Designing an antibody Fv against a DUF4286 family protein

The target is a DUF4286 family protein from Flavobacteriales, possibly a single domain of it.

Target sequence: MISTMIIYNVTVSVDKSIVNDWLKWMRNDHVPEIISTKIFNKAQINRLITENDSGHTFAVSYSCKSMKDLHNYQVNYAPLLQQKHFKKFGDKAVAFRTIMEVIDIF

Starting antibody Fv: VH: EVQLVQSGAEVKKPGSSVKVSCKASGGTFSSGSISWVRQAPGQGLEWMGAIFLSLGVANYAQKFQGRVTITADESTSTAYMELSSLRSEDTAVYYCARQESNETYLAYWGQGTLVTVSS VL: NFMLTQPHSVSESPGKTVTISCTRSSGSVSFYLVQWYQQRPGSAPTTVIYENDERPSGVPDRFSGSIDSSSNSASLTISGLKTEDEADYYCQSLDLINNQSIFGGGTKLTVL

Folding the sequences together gives this model.
């Protein structure tokens, strides 16, 4: 049985002027590079839908097996990958990070 | 087996900069990370930042962002920490410490470099 | 981010057992990895425990680590105390959100 125990979630508020460029880069370059670390077995990009949603906020979720895997990612890969994102988009794409444990799947 | 040898003690005036070196021998200098950790007299360990050696990318503790620069030179197997705008509170022993890419801890430590900031 | 709180000092006699606590201020200790470092007077730190309860090669098995989720703390336990165990001990954990390494304040162990 393959289990995902931990979700590393990055919620990104993206300036409307760059949303299409950001999605293209995330889809074609950044998410694939993060997956290539072999730490995460799944990634998912979701657009947040709210009452006053402009369509500019996304939740990018990366799934891994354990907190040890996430620790490994943060020590060995995250500084570079986060620097690449910031260099390309700066303050026009602002990230908020959360870590979640998978309790149940139905 | 990795060994880390740091540069000698320094006495500095307030407002100046210091650059401490950390020369590695044994093992490889192309992977893993080098952290810098300081310890003021009679105080605990304080992490300042680290450099990821394979790509030359540094990450800094928020307290030191803007004052610290961490670099590495693969050709000499040497890491550097430069702290600017020195104050008396920066008087401390500065350690470099190495984490291998497959580890979760600082496996190898330099001997420490005393930096004294006084007028 | 979080803080790691340790007692300032502990003491115990040779041959006895001591436990040094490390209490995490926020986030459950059971989800994170805790390292322990030993620093003898005048020397650089060395690792005695990593990943909560693992020992590097060369560290005696009288050093052990544990986690207690009810008190939100990690513990370093040293059994069969020897005079050479007299040192400062620091716990450490990574702030995974901000990628910051956090040390506890340190505990001075005196072996009387």
């Amino acid at each position: 049985m393959i289990s995902t125990m931990i979700i590393y979630n990055v919620t990104v508020s993206v300036d409307k002027s760059i949303v299409n460029d950001w999605l293209k880069w995330m889809r074609n370059d950044h998410v694939p590079e993060i997956i290539s670390t072999k730490i995460f077995n799944k990634a998912q990009i979701n657009r947040l839908i709210t009452e006053n949603d402009s369509g500019h906020t996304f939740a990018v979720s990366y799934s891994c097996k354990s907190m040890k895997d996430l620790h490994n990612y943060q020590v060995n890969y995250a500084p570079l990958l986060q620097q690449k994102h910031f260099k390309k988009f700066g303050d026009k794409a602002v990230a908020f990070r959360t870590i979640m444990e998978v309790i149940d799947i139905f | 087996e990795v060994q880390l040898v740091q540069s000698g003690a320094e006495v500095k005036k307030p407002g100046s900069s210091v650059k401490v070196s950390c020369k590695a021998s044994g093992g490889t200098f192309s992977s893993g990370s080098i952290s810098w950790v300081r310890q003021a007299p009679g105080q605990g360990l304080e992490w300042m930042g680290a450099i990821f050696l394979s790509l030359g990318v540094a990450n800094y503790a928020q307290k030191f962002q803007g004052r610290v620069t961490i670099t590495a030179d693969e050709s000499t197997s040497t890491a550097y920490m430069e702290l600017s705008s020195l104050r008396s509170e920066d008087t401390a022993v500065y350690y470099c410490a190495r984490q291998e890419s497959n580890e979760t801890y600082l496996a190898y430590w330099g001997q420490g470099t005393l930096v004294t900031v006084s007028s | 981010n979080f803080m790691l709180t340790q007692p300032h000092s502990v003491s115990e006699s040779p041959g006895k057992t001591v436990t040094i606590s490390c209490t995490r201020s926020s986030g459950s200790v059971s989800f994170y990895l805790v390292q322990w470092y030993q620093q003898r007077p005048g020397s650089a730190p060395t690792t005695v425990i990593y990943e909560n309860d693992e020992r590097p090669s060369g560290v005696p098995d009288r050093f052990s680590g544990s986690i207690d989720s009810s008190s939100n703390s990690a513990s370093l336990t040293i059994s069969g105390l020897k005079t050479e165990d007299e040192a400062d001990y620091y716990c450490q954990s990574l702030d995974l959100i901000n990628n910051q390494s956090i040390f506890g304040g340190g505990t001075k162990l005196t072996v009387l």

Numbering runs sequentially along each chain. Binder residues are marked VH or VL, and unmarked residues belong to the target. The site is mainly a helical stretch from Met67 to Gln83, joined by strand residues Tyr8, Arg97, Ile99 and Glu101. Initially, the VL loops cover the Met67 to Gln74 end and the strand, while the VH loops reach from His71 to Gln83.

All structures and outcomes here are computed, and none has been tested experimentally. Each design is built on the best so far, the incumbent, and compared with it.

What happens with VH Val57→Gln / VL Leu96→Tyr?

Result: The design scores below the starting Fv. In CDR-H2, VH Val57 lies against Pro79, Leu80 and Gln83. In CDR-L3, VL Leu96 nestles among Leu70, His71, Gln74 and Ile99. The mutant cannot be placed reliably, so added polarity at one patch or added bulk at the other are only possible explanations.

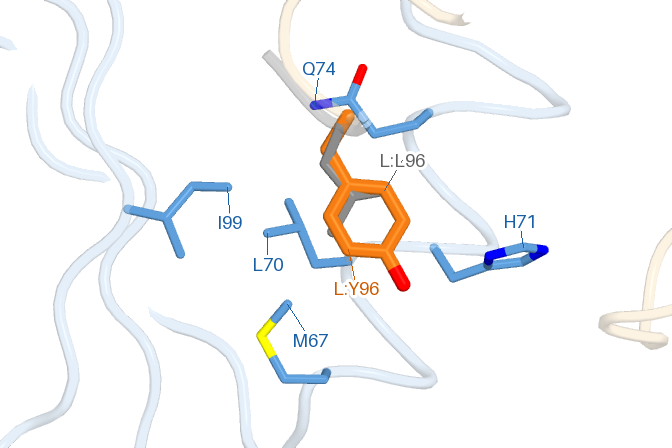
VL Leu96→Tyr, with the old side chain gray, the new one orange, and target residues including Leu70, His71, Gln74 and Ile99 blue. Each close-up shows one of several predicted models, with close polar atoms joined by dashes; the description keeps to bonds found in a majority of the models.

How does VL Val29→Ile / VL Asn99→Gln fare?

Result: It scores about level, and the incumbent stays. VL position 29, in CDR-L1, has no stable target contact with either side chain. In CDR-L3, VL Asn99 hydrogen bonds to the Gln74 backbone, whereas the longer glutamine simply rests against that residue. VL Leu96 also loses touch with Leu70.

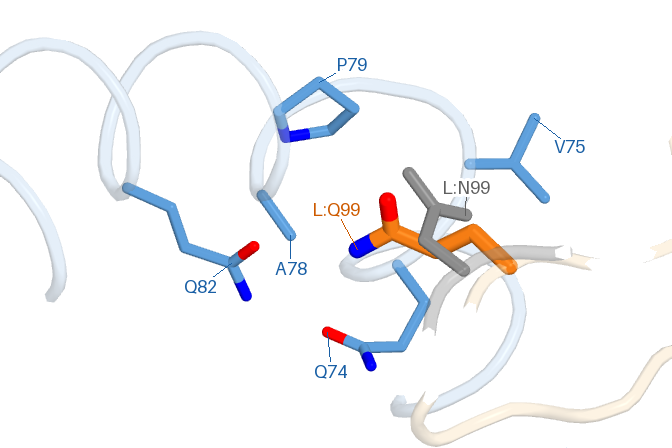
VL Asn99→Gln beside Gln74, Pro79 and Gln82.

What does VH Ser54→Ile do in CDR-H2?

Result: The calculation disfavors it. The serine has no lasting contact with the target, and the isoleucine design yields no dependable binding geometry, so contacts do not explain the loss.

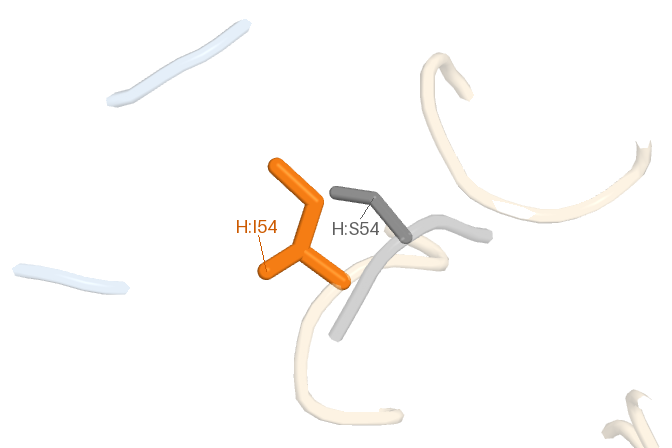
VH Ser54→Ile, with no target residue near enough to draw.

What comes of VH Ser101→Asn / VL Leu94→Pro?

Result: The pair is expected to hurt. VH Ser101, in CDR-H3, makes a backbone hydrogen bond to Asn76, and VL Leu94, in CDR-L3, leans on His71. The mutant's placement is uncertain. Proline restricts the backbone and might distort its loop, but either mutation could be responsible.

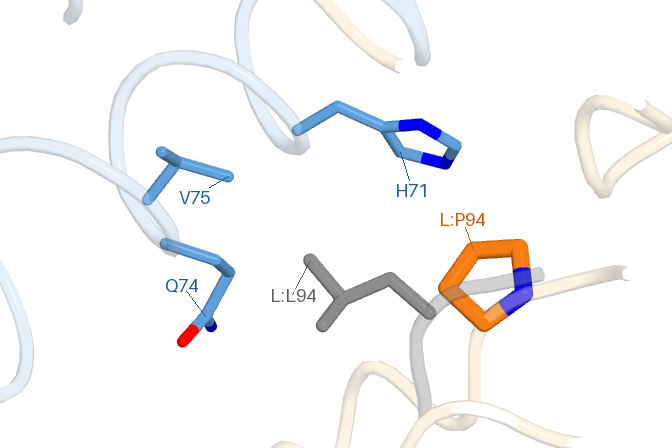
VL Leu94→Pro near His71, Gln74 and Val75.

How does VH Ser101→Thr / VL Phe31→Met compare?

Result: This combination is computed to be unfavorable. The ring of VL Phe31, in CDR-L1, sits against Met67 and Glu101. Methionine replaces that flat surface with a flexible chain, while threonine adds a branch in CDR-H3 near Asn76. With no trustworthy model of the complex, the cause remains open.

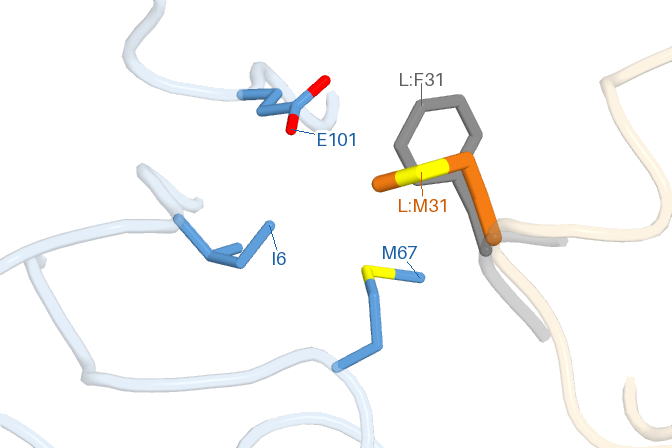
VL Phe31→Met with Ile6, Met67 and Glu101.

What is the effect of VH Thr104→Met / VL Phe31→Tyr?

Result: The modelled interface improves, and both mutations are kept. VL Tyr31 preserves the ring's contacts with Met67 and Glu101 and adds a hydrogen bond to Glu101, whose carboxylate is a natural partner for a hydroxyl. VH Met104, in CDR-H3, meets His71 as threonine did. The VH Ser101 bond to Asn76 and some VL packing against Lys68 disappear. The new hydrogen bond may outweigh these losses, though methionine could also contribute.

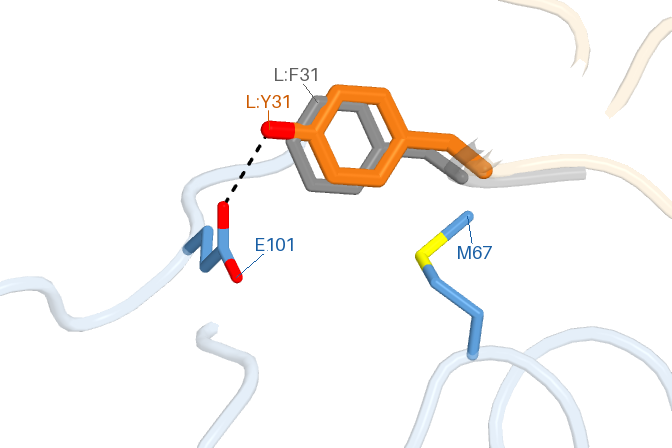
VL Phe31→Tyr next to Met67 and Glu101.

Where does VH Ser101→Phe / VL Asn99→Arg land?

Result: It scores above the incumbent and replaces it. VH Ser101 only grazes Asn76 by now, while phenylalanine spreads across Asn76 and Tyr77. VL Arg99 gives up the bond to the Gln74 backbone, but lies along Gln74 and Pro79 and hydrogen bonds to Gln82. Some packing elsewhere is lost, including VL Leu94 on His71. Both larger side chains reach new surface, which plausibly explains their joint gain.

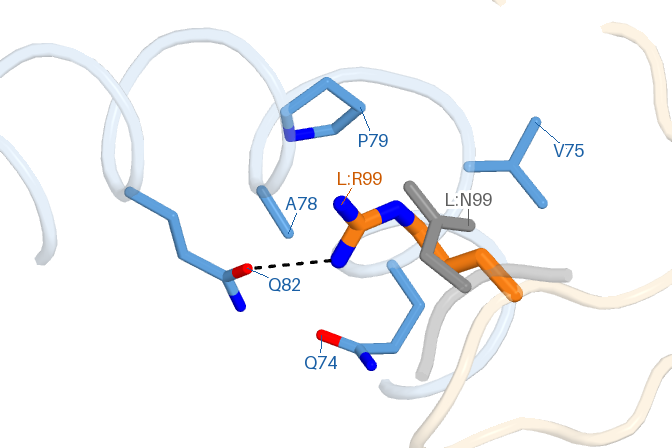
VL Asn99→Arg alongside Gln74, Ala78, Pro79 and Gln82.

What about VH Phe101→Leu / VL Leu96→Ile?

Result: The modelled interface deteriorates. VH Leu101 still touches Asn76 but misses Tyr77, while VL Ile96 retains all of leucine's partners. This points to the missing aromatic ring, although other contacts shift too and the mutations are not tested separately.

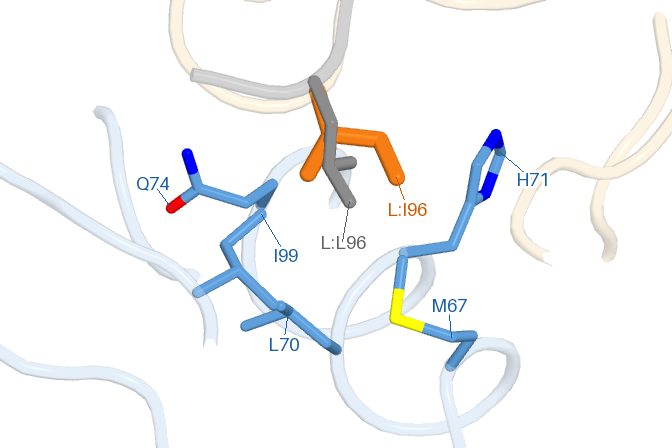
VL Leu96→Ile among Leu70, His71, Gln74 and Ile99.

How is VH Glu103→Met / VL Tyr31→Val judged?

Result: It scores far below the incumbent. VL Val31 keeps Met67 but loses both the packing and the hydrogen bond with Glu101, and neighboring VL Tyr32 parts from His71. In CDR-H3, VH Glu103 only brushes Val75 and Asn76, and methionine finds no stable partner. The short valine is therefore the likelier cause.

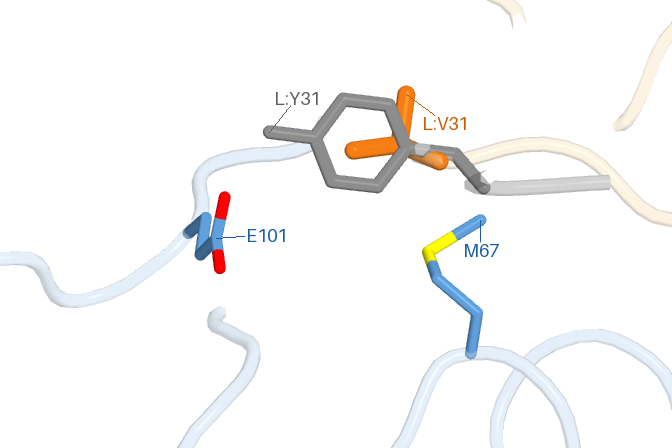
VL Tyr31→Val with Met67 and Glu101.

What follows from VH Phe52→Ile in CDR-H2?

Result: The calculation has no clear preference, so phenylalanine stays. Isoleucine maintains the Pro79 contact and adds Asn76. Elsewhere, gains at Lys68, His71 and Pro79 accompany lost packing at Gln83 and a lost backbone bond to Asn76, and these may cancel.

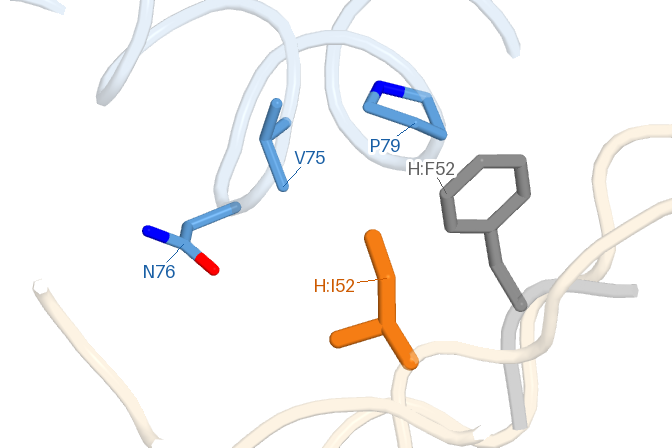
VH Phe52→Ile near Val75, Asn76 and Pro79.

What does VL Ser30→Thr do in CDR-L1?

Result: It is computed to be neutral and is not kept. Neither side chain engages the target consistently, so the extra methyl group probably has little to act on.

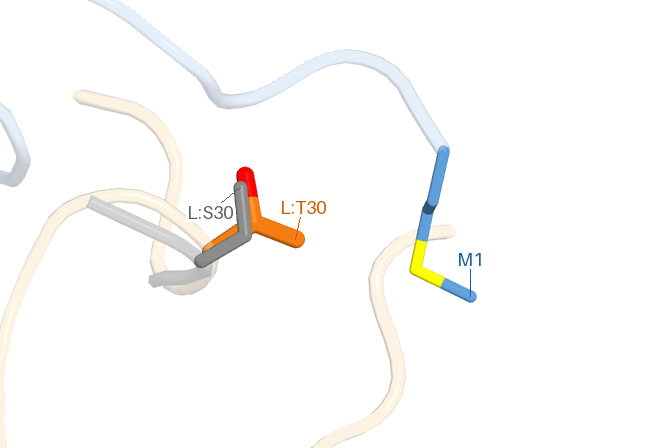
VL Ser30→Thr with the target's Met1.

What happens with VH Leu55→Gly in CDR-H2?

Result: The design scores far above the incumbent and takes its place. Leucine rests on Leu80 and Gln83, which glycine hardly reaches. However, VH Phe52 now meets Asn76, VH Val57 meets Pro79, and VL Ile97 gains a backbone hydrogen bond to Gln74. Less bulk, or glycine's backbone freedom, may let the Fv settle more closely. A side chain that touches the target is not necessarily helping.

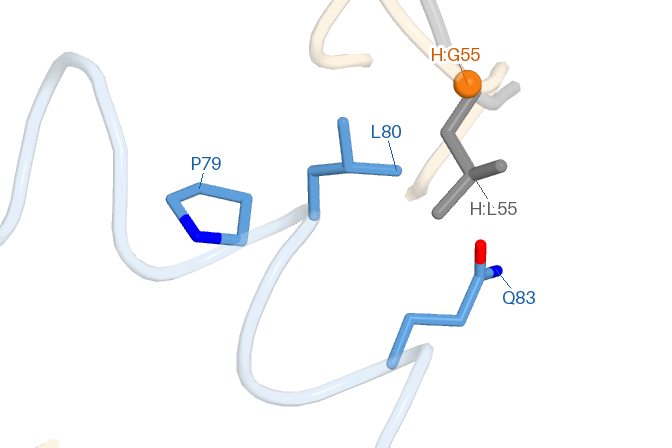
VH Leu55→Gly beside Pro79, Leu80 and Gln83.

How does VH Glu103→Leu fare?

Result: It is expected neither to help nor to hurt, and glutamate remains. Glancing contact with Val75 and Asn76 becomes glancing contact with Val75 alone. The charge seems dispensable, which supports attributing the earlier large drop to VL Tyr31→Val.

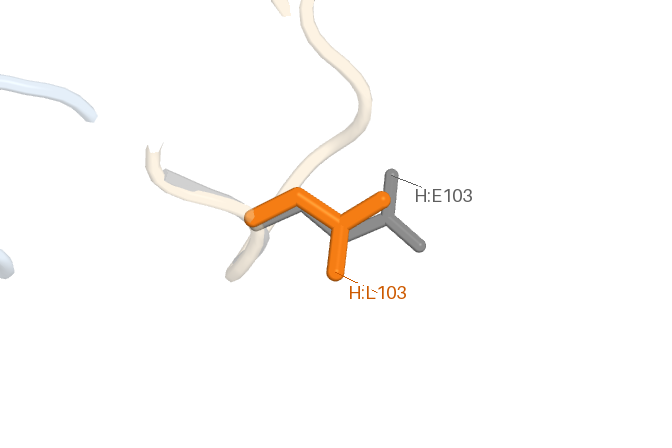
VH Glu103→Leu, with no target residue within drawing range.

What is the effect of VH Val57→Ile?

Result: The design scores about even with the incumbent, which is retained. Isoleucine adds Leu80 to valine's contacts with Pro79 and Gln83. Either branched hydrophobic residue appears adequate here.

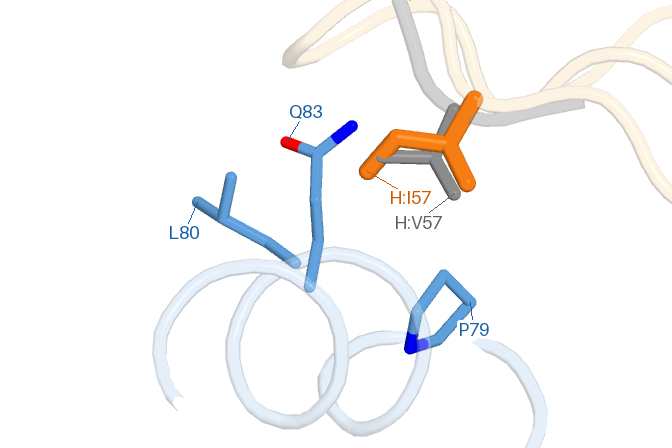
VH Val57→Ile near Pro79, Leu80 and Gln83.

What comes of VH Asn102→Gly / VL Gln100→His?

Result: The pair is favored by the calculation and carried forward. In CDR-H3, VH Gly102 keeps the backbone hydrogen bond to Asn76, which needs no side chain. VL position 100, in CDR-L3, has no persistent target contact before or after. The gains lie elsewhere: backbone hydrogen bonds link VH Gly55 to Gln83 and VL Leu33 to His71, and VH Gln99 settles against Val75. This suggests an indirect adjustment of the loops by either mutation or both.

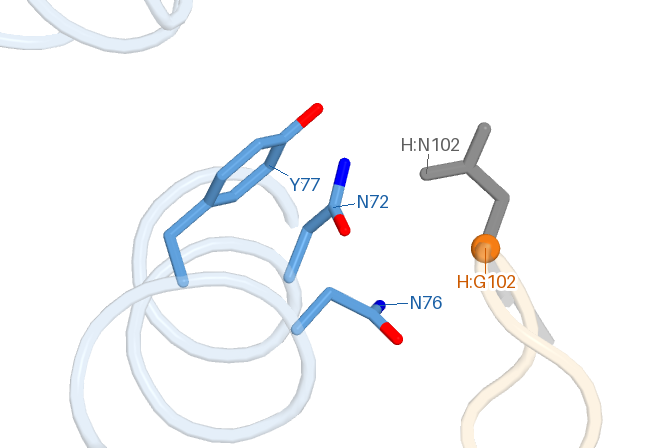
VH Asn102→Gly with Asn72, Asn76 and Tyr77.

How does VH Gly102→Pro compare?

Result: The modelled interface holds steady, and glycine stays. Proline preserves the backbone bond to Asn76, and VH Met104 picks up Lys68. Since a rigid residue does about as well, flexibility here is unlikely to explain the preceding gain.

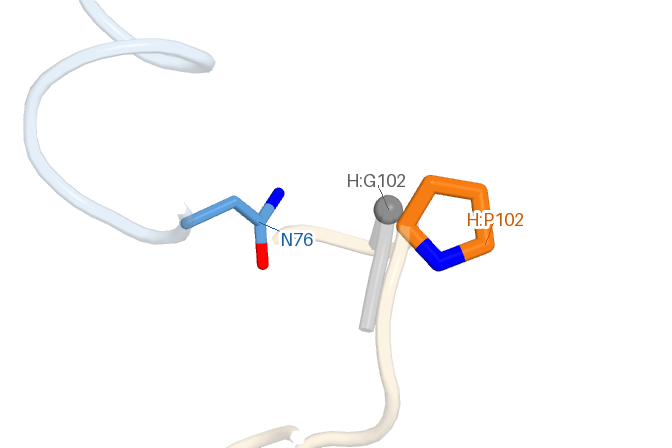
VH Gly102→Pro next to Asn76.

Where does VH Phe101→Ile / VL His100→Gln land?

Result: It is disfavored by the calculation. Like leucine before it, VH Ile101 holds Asn76 but loses Tyr77. The restored VL Gln100 forms no regular target contact, yet VH Gly55 loses its bond to Gln83, and VH Gln99 lets go of Val75 and Asn76. Both the missing ring and an indirect effect of removing histidine could matter.

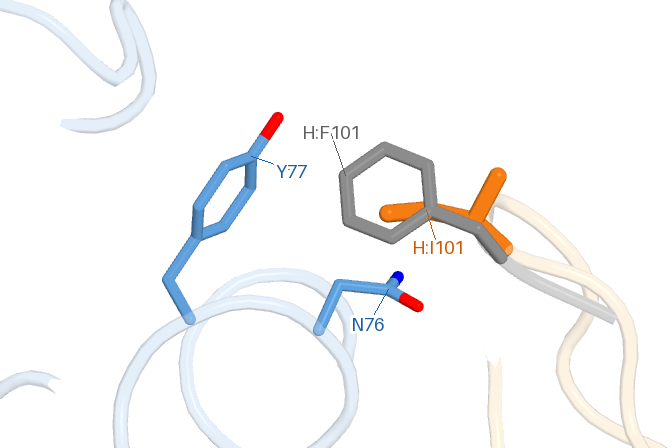
VH Phe101→Ile beside Asn76 and Tyr77.

The best design overall carries VH Leu55→Gly / Ser101→Phe / Asn102→Gly / Thr104→Met and VL Phe31→Tyr / Asn99→Arg / Gln100→His. It scores far above the start, and its interface is predicted with confidence.

Final sequence: VH: EVQLVQSGAEVKKPGSSVKVSCKASGGTFSSGSISWVRQAPGQGLEWMGAIFLSGGVANYAQKFQGRVTITADESTSTAYMELSSLRSEDTAVYYCARQEFGEMYLAYWGQGTLVTVSS VL: NFMLTQPHSVSESPGKTVTISCTRSSGSVSYYLVQWYQQRPGSAPTTVIYENDERPSGVPDRFSGSIDSSSNSASLTISGLKTEDEADYYCQSLDLINRHSIFGGGTKLTVL

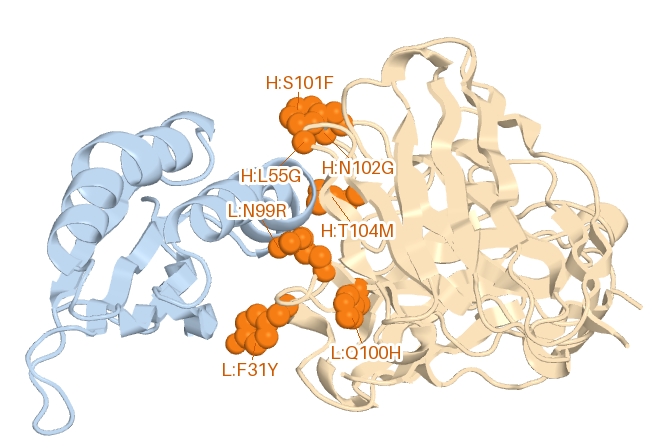
The final complex, with the target pale blue, the binder pale orange, and side chains that differ from the start as orange spheres.

What does this target want from a binder? The predictions favor aromatic rings in two places: tyrosine at VL 31, covering Met67 and bonding to Glu101, and phenylalanine at VH 101, spanning Asn76 and Tyr77. The favored design also has hydrophobic VL Leu96 and VL Ile97 against Ile99, VH Met104 along His71, Asn72 and Val75, a long VL Arg99 reaching Gln82, and VL Glu51 in a salt bridge with Lys68. Most of these preferences rest on paired mutations or unchanged contacts.

The clearest single preference is for glycine over leucine at VH 55. Nearby, hydrophobic residues at VH 52 and VH 57 cover Pro79 with some latitude in shape, while glycine or proline at VH 102 supports the backbone bond to Asn76. The predictions argue against isoleucine at VH 54 and against giving up the rings at VL 31 or VH 101. Less certainly, they discourage glutamine at VH 57, proline at VL 94 and tyrosine at VL 96.